The target is a DUF7336 domain-containing protein from Pseudomonadota, or possibly one domain of it: MFTLNTVYVLYHTRIDALGHENDKCLGVFSSLEEVEKAKEYALKQKGFKDYPDGFSAVEYEINKQEWLEGFGD

The binding site spans the target's N-terminal loop, several strands and one face of a helix. The starting design is a helical minibinder of 74 residues: SSELIELIQELRDVAEDGDADDIVAVASEASKEAAKSGDKMLRKILISLIKRIIQHMPPEDTGDLEDILKELQN

Backbone model:
């Protein structure tokens, strides 16, 4: 049955001056309201305010295992 | 957008206990709000949620949600 046992993880990604991907995990949140609060706070901070398009959020199911068939190719 | 956040939460709630018609109605409303708001982060969350709901539905009930998903991904 469908469950609502999930969290949201807020990320920020940019490419720095050296061409390296700069990834940050800003936190794990119980709701999108908390994600939006964190994003709004970060948008006021050094670095993040200059790269507002770098934010993303991903919903993860708690205790859900991925890669159940392994990896290959 | 607080309106899109509320609709995403409503979709999560109705997906747990609602029938397919209720799920489609809320997903459709959320899709319209996503298009209106232009919030790329929340749109991706909505897309992911709809995909997960489809995975837990009988195949004969998924057509309307699949259509909504196509519009969201355009």
């Amino acid at each position: 049955m469908f469950t609502l046992n999930t969290v949201y993880v807020l990320y920020h990604t940019r490419i720095d001056a050296l061409g390296h991907e700069n990834d940050k995990c800003l936190g794990v949140f119980s709701s999108l309201e908390e994600v939006e609060k964190a994003k709004e706070y970060a948008l006021k901070q050094k670095g993040f305010k200059d790269y507002p398009d770098g934010f993303s959020a991903v919903e993860y199911e708690i205790n859900k295992q991925e890669w159940l068939e392994g990896f290959g190719d | 957008s607080s309106e899109l956040i509320e609709l995403i939460q409503e979709l999560r709630d109705v997906a747990e206990d609602g029938d397919a018609d209720d799920i489609v109605a809320v997903a459709s409303e959320a899709s319209k709000e996503a298009a209106k708001s232009g919030d790329k982060m929340l749109r991706k969350i909505l897309i992911s949620l709809i995909k997960r709901i489809i995975q837990h539905m009988p195949p004969e009930d998924t057509g309307d949600l699949e259509d909504i998903l196509k519009e969201l991904q355009n």

All structures and effects on binding described here come from computational prediction, not from experiment.

## Mutant 1

Problem: What happens on changing Arg12 to Met in the binder's first helix?

Solution: The mutant is expected to be a far weaker binder than the start. Arg12 forms a salt bridge with target Glu59, hydrogen-bonds to target Thr6 and Tyr8, and rests against target Leu4. Methionine is long but lacks the charged tip, which probably explains why no reliable binding arrangement emerges.

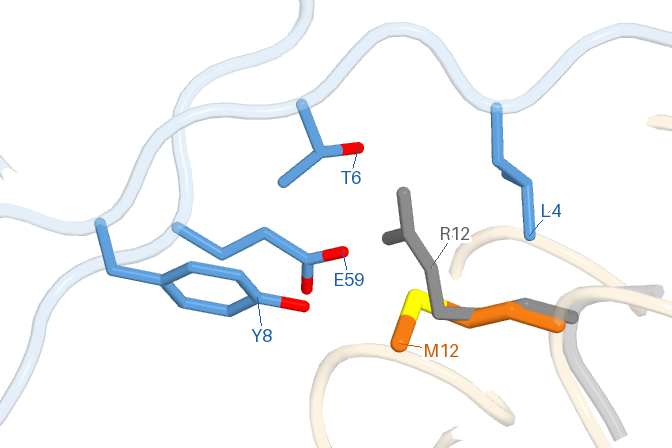
Arg12 to Met, with the old side chain gray, the new one orange, and target Leu4, Thr6, Tyr8 and Glu59 blue. The close-ups each come from a single predicted structure, whose polar contacts are dashed; some don't hold up in repeat predictions, and the text doesn't count them.

## Mutant 2

Problem: How does the starting binder respond to Arg12 to Trp?

Solution: It underperforms badly in silico and has no dependable placement on the target. Tryptophan offers a broad ring and a hydrogen-bond donor, but these apparently cannot replace arginine's pairing with target Glu59.

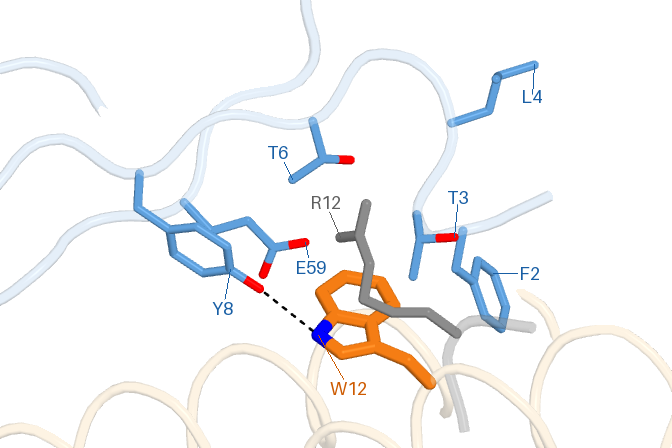
Arg12 to Trp among target Phe2, Leu4, Thr6, Tyr8 and Glu59.

## Mutant 3

Problem: What follows from Arg12 to Pro together with Leu42 to Met in the binder's third helix?

Solution: The pair is predicted to be deleterious, and the docking becomes uncertain. Proline cannot make arginine's polar contacts and may distort the helix. Leu42 lies against target Leu32, so its replacement could also contribute.

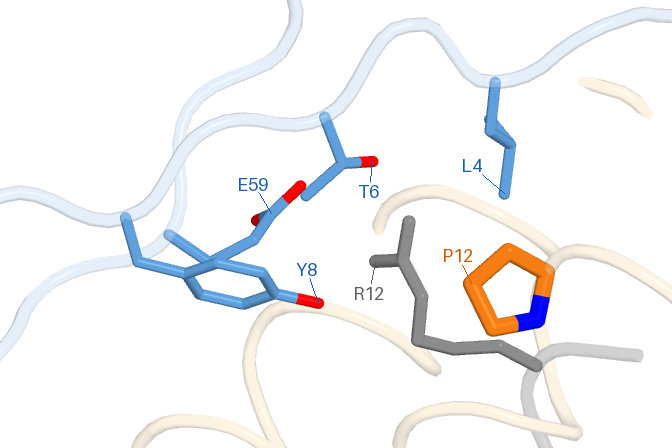
Arg12 to Pro near target Leu4, Thr6, Tyr8 and Glu59.

## Mutant 4

Problem: How does the binder fare with Arg12 to Asn and, in its third helix, Met41 to His?

Solution: It is far inferior to the start by the score, with no trustworthy complex. Asparagine is short and cannot form the salt bridge. Histidine may fit poorly where flexible Met41 meets target Val35, Lys39, Ser56 and Ala57, but the effects cannot be separated.

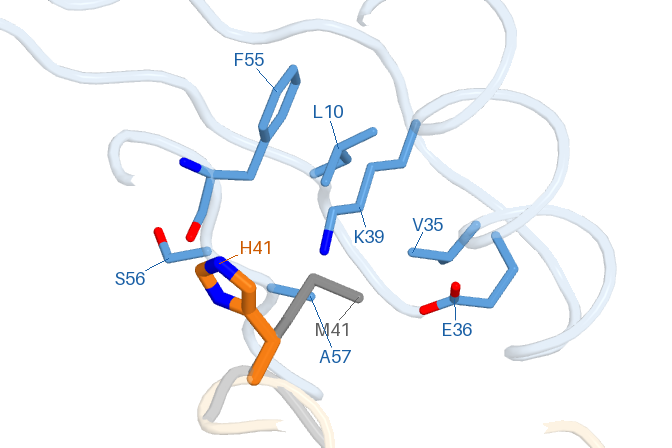
Met41 to His, overlaid on the earlier design's pose, with target Val35, Lys39, Ser56 and Ala57.

## Mutant 5

Problem: What do Ile45 to Met and Arg52 to Lys do in the binder's third helix?

Solution: The mutant underperforms the start in silico. Met45 keeps target Tyr8, Leu32 and Ala57 but loses Val58. Arg52 touches target Phe2 and Glu61, hydrogen-bonds to the target's Thr3 backbone and pairs with its Glu59, whereas Lys52 only grazes that glutamate. The binder's first helix also loses packing, and new salt bridges to target Lys39 and Asp53 apparently do not compensate.

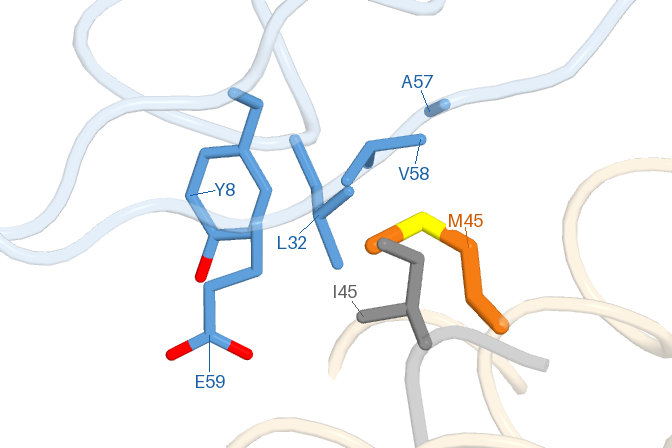
Ile45 to Met beside target Tyr8, Leu32, Ala57 and Val58.

## Mutant 6

Problem: What results from Ile5 to Val, Arg12 to Gln and Glu16 to Gln along the binder's first helix?

Solution: A weaker binder is expected, with its position unresolved. Valine shortens a side chain touching target Leu32 and Glu36, while Gln16 removes a charge beside target Leu4. Given the earlier single mutations, losing Arg12 is a plausible cause.

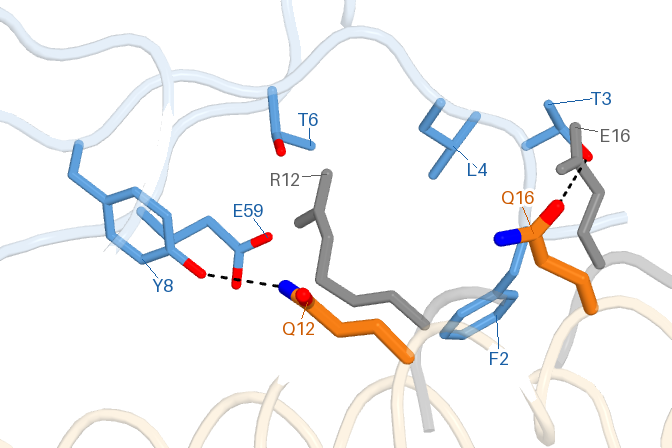
Arg12 to Gln and Glu16 to Gln with target Leu4, Thr6, Tyr8 and Glu59.

## Mutant 7

Problem: What is the effect of Met41 to Tyr, Arg52 to Leu and Ile53 to Met in the binder's third helix?

Solution: The mutant outperforms the start in silico and becomes the running best. Tyr41 exchanges contact with target Val35 for Phe55, a suitable partner for an aromatic ring. Leu52 gives up arginine's polar bonds but lies against target Glu59 and Glu61, and Met53 retains target Phe2.

Elsewhere, binder Ala15 gains backbone hydrogen bonds to target Met1 and Phe2, and binder Glu16 to target Met1. Binder Asp39 no longer sits near the like-charged target Glu36, although some packing on target Leu4 and Leu32 disappears. No single mutation can take the credit.

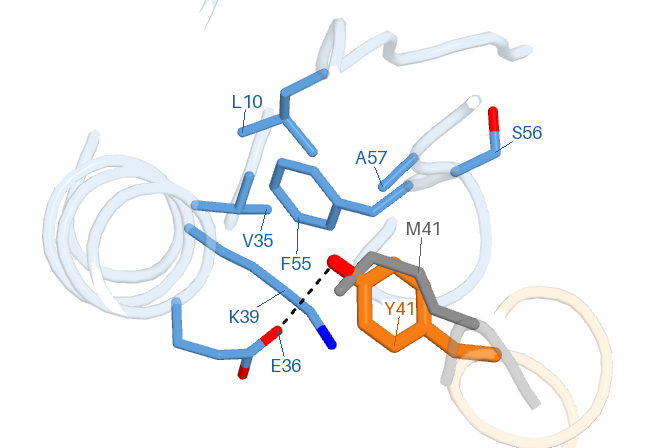
Met41 to Tyr among target Val35, Lys39, Phe55, Ser56 and Ala57.

## Mutant 8

Problem: How does this running best respond to Asp19 to Glu in a loop and Leu42 to Asp?

Solution: The mutant is inferior by the score. Binder residue 19 only brushes target Met1 in either form. Leu42 has no stable contact by now, but Asp42 brings negative charge near target Glu36, suggesting repulsion.

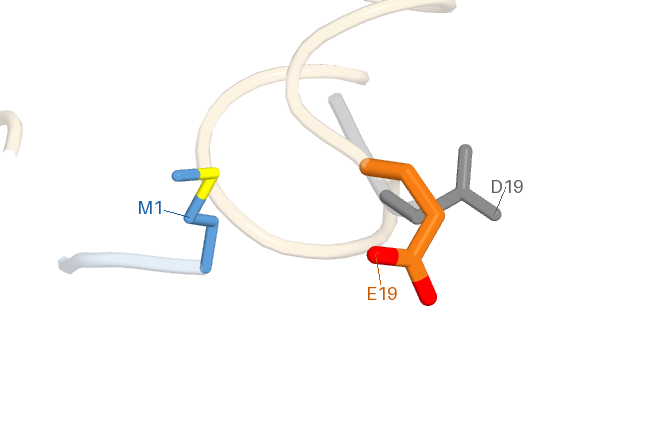
Asp19 to Glu beside target Met1.

## Mutant 9

Problem: What comes of Ala15 to Leu in the binder's first helix, combined with Leu52 to Lys?

Solution: This is expected to be a weaker binder than the running best. Lys52 gains salt bridges with target Glu59 and Glu61, but Leu15, though still touching target Phe2, loses the backbone hydrogen bonds. Its bulk may prevent the close approach those bonds require.

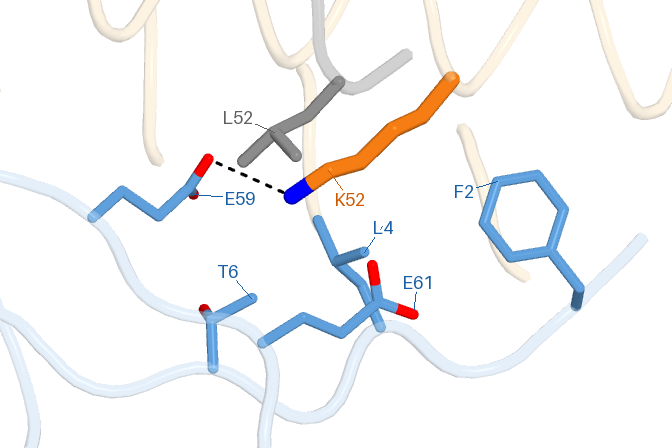
Leu52 to Lys near target Glu59 and Glu61.

## Mutant 10

Problem: What if the binder takes Gly18 to Pro in a loop, Tyr41 to Pro and Leu52 to Phe?

Solution: The set is predicted to be strongly deleterious, leaving no credible docking. Gly18 shares a backbone hydrogen bond with target Met1, which rigid proline could disrupt. Pro41 removes the ring beside target Phe55, and Phe52 adds bulk near target Glu59 and Glu61. Any of these could be responsible.

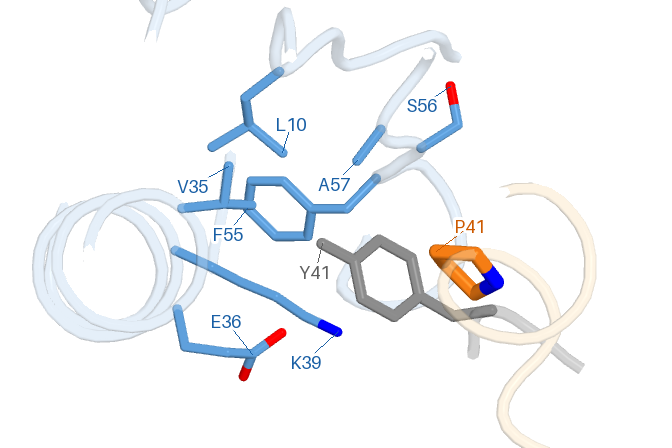
Tyr41 to Pro with target Lys39, Phe55, Ser56 and Ala57.

## Mutant 11

Problem: How do Arg12 to Ala and Leu52 to Pro affect the binder?

Solution: It underperforms the running best by a wide margin in silico and cannot be placed reliably. Alanine cannot keep the bonds to target Thr6 and Glu59, while proline may bend the helix facing target Glu59 and Glu61.

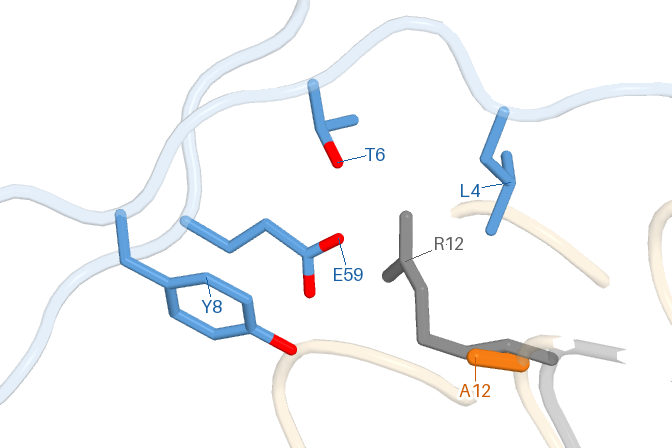
Arg12 to Ala, overlaid on the earlier design's pose, with target Leu4, Thr6, Tyr8 and Glu59.

## Mutant 12

Problem: What does Asp17 to Glu do at the end of the binder's first helix?

Solution: It is predicted to be neutral and is not kept. Asp17 has no consistent partner, and the longer glutamate only skims target Met1, so the same charge stays at the interface's edge.

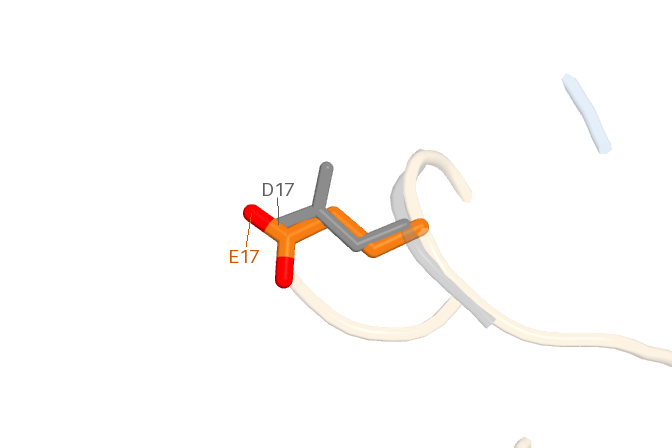
Asp17 to Glu, with no target residue close enough to draw.

## Mutant 13

Problem: What is the outcome of Glu16 to Asp, Tyr41 to Phe and, in the binder's fourth helix, Asp61 to Glu?

Solution: By the score, the mutant is inferior to the running best. Asp16 adds hydrogen bonds to target Phe2 and Thr3, Phe41 adds target Leu10 and Val35 to its neighbours, and binder residue 61 still scarcely reaches target Met1. These contacts do not explain the decline.

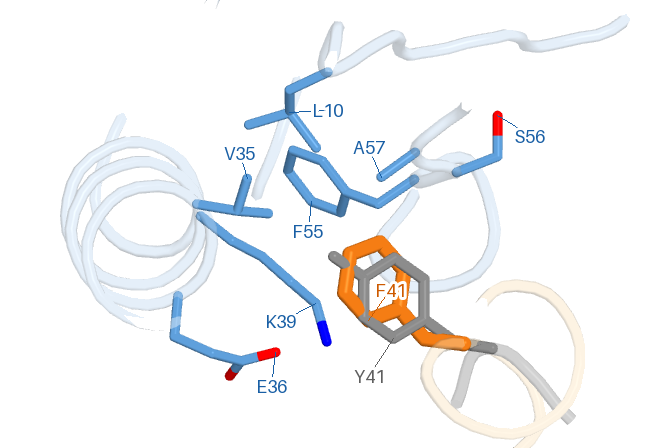
Tyr41 to Phe among target Leu10, Val35, Lys39 and Phe55.

## Mutant 14

Problem: What happens with Tyr41 to Ile and His56 to Tyr in the binder's third helix, plus Met57 to Lys just beyond it?

Solution: A much weaker binder is expected, with no settled arrangement. His56 hydrogen-bonds to target Glu61 and, like Met57, touches target Phe2. Placing a charge beside that nonpolar ring may be costly, as may enlarging binder residue 56 or losing the Tyr41 ring.

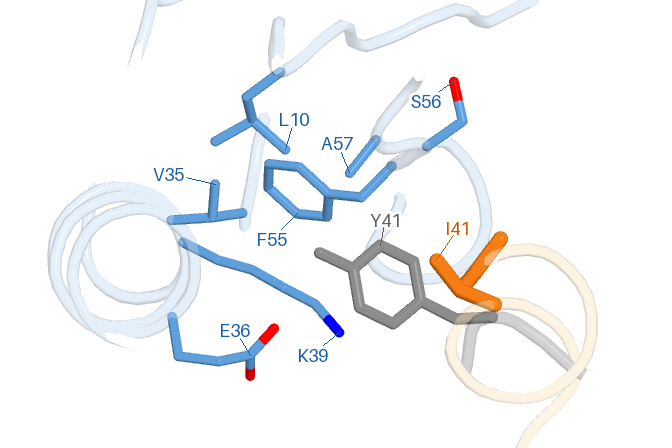
Tyr41 to Ile, overlaid on the earlier design's pose, with target Lys39, Phe55, Ser56 and Ala57.

## Mutant 15

Problem: How does Ser48 to Asn fare in the binder's third helix?

Solution: It is predicted to be beneficial and joins the running best. Serine hardly reaches target Glu59, whereas asparagine rests against it and hydrogen-bonds to its backbone. The longer polar side chain probably bridges a gap.

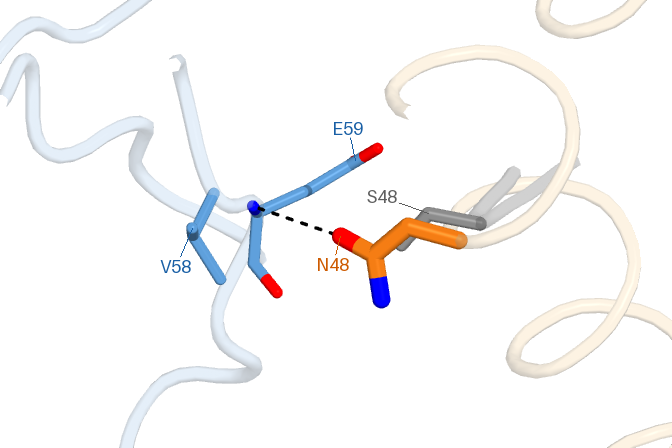
Ser48 to Asn beside target Val58 and Glu59.

## Mutant 16

Problem: What follows from Ile5 to Arg in the binder's first helix?

Solution: The mutant is about level by the score, so Ile5 stays. Arginine keeps contact with target Glu36, adds a salt bridge to it and touches target Leu32. The cost of immobilizing and dehydrating a flexible, charged side chain may offset these gains.

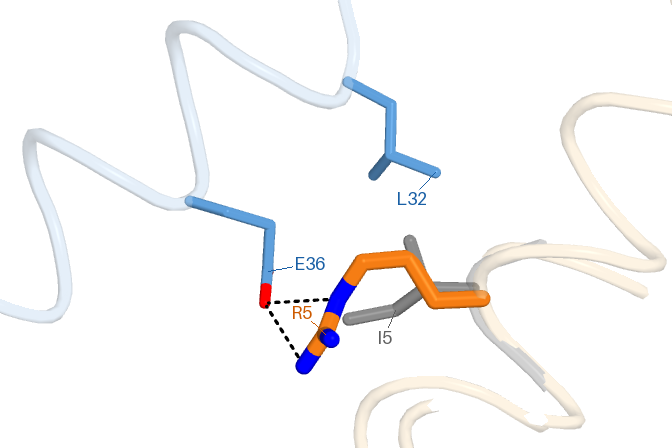
Ile5 to Arg near target Leu32 and Glu36.

## Mutant 17

Problem: What results from Gln9 to Pro in the binder's first helix and Asp67 to Arg in its fourth?

Solution: The mutant is superior by the score, and both mutations are kept. Gln9 only brushes target Glu33, and neither new residue has a lasting target contact. Binder Leu52 gains packing against target Leu4, hinting at an indirect adjustment, but the cause is unclear.

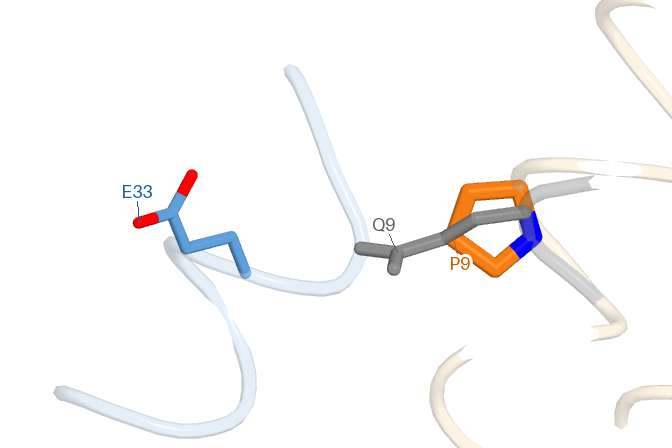
Gln9 to Pro beside target Glu33.

## What the target wants

The overall best is mutant 17, far superior to the start by the score and with a confidently predicted interface. It carries Gln9 to Pro, Met41 to Tyr, Ser48 to Asn, Arg52 to Leu, Ile53 to Met and Asp67 to Arg.

Its sequence is: SSELIELIPELRDVAEDGDADDIVAVASEASKEAAKSGDKYLRKILINLIKLMIQHMPPEDTGDLERILKELQN

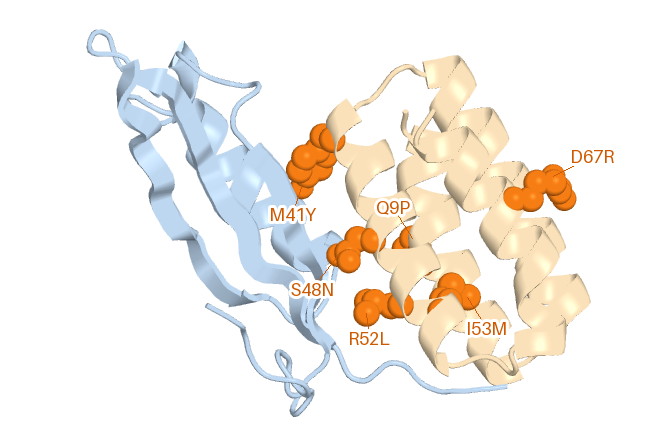
The final complex, with the target pale blue, the binder pale orange and side chains that differ from the start as orange spheres.

The predictions favor a binder that surrounds target Glu59, with Arg12 supplying a salt bridge, Asn48 a hydrogen bond to its backbone, and Leu52 nonpolar packing. They also favor holding target Met1 and Phe2 through the backbone of binder Ala15, Glu16 and Gly18, while binder Ile23, Met53, His56 and Met57 enclose the phenylalanine. Across the site, binder Tyr41 lies against target Lys39 and Phe55 and hydrogen-bonds to target Glu36, while binder Ile5, Ile8 and Ile45 cover target Leu32 and Ala57.

Above all, the predictions argue against replacing binder Arg12. Less certainly, because these mutations come in combinations, they disfavor bulk at binder position 15, negative charge at 42, lysine at 52 or 57, and proline at 18, 41 or 52.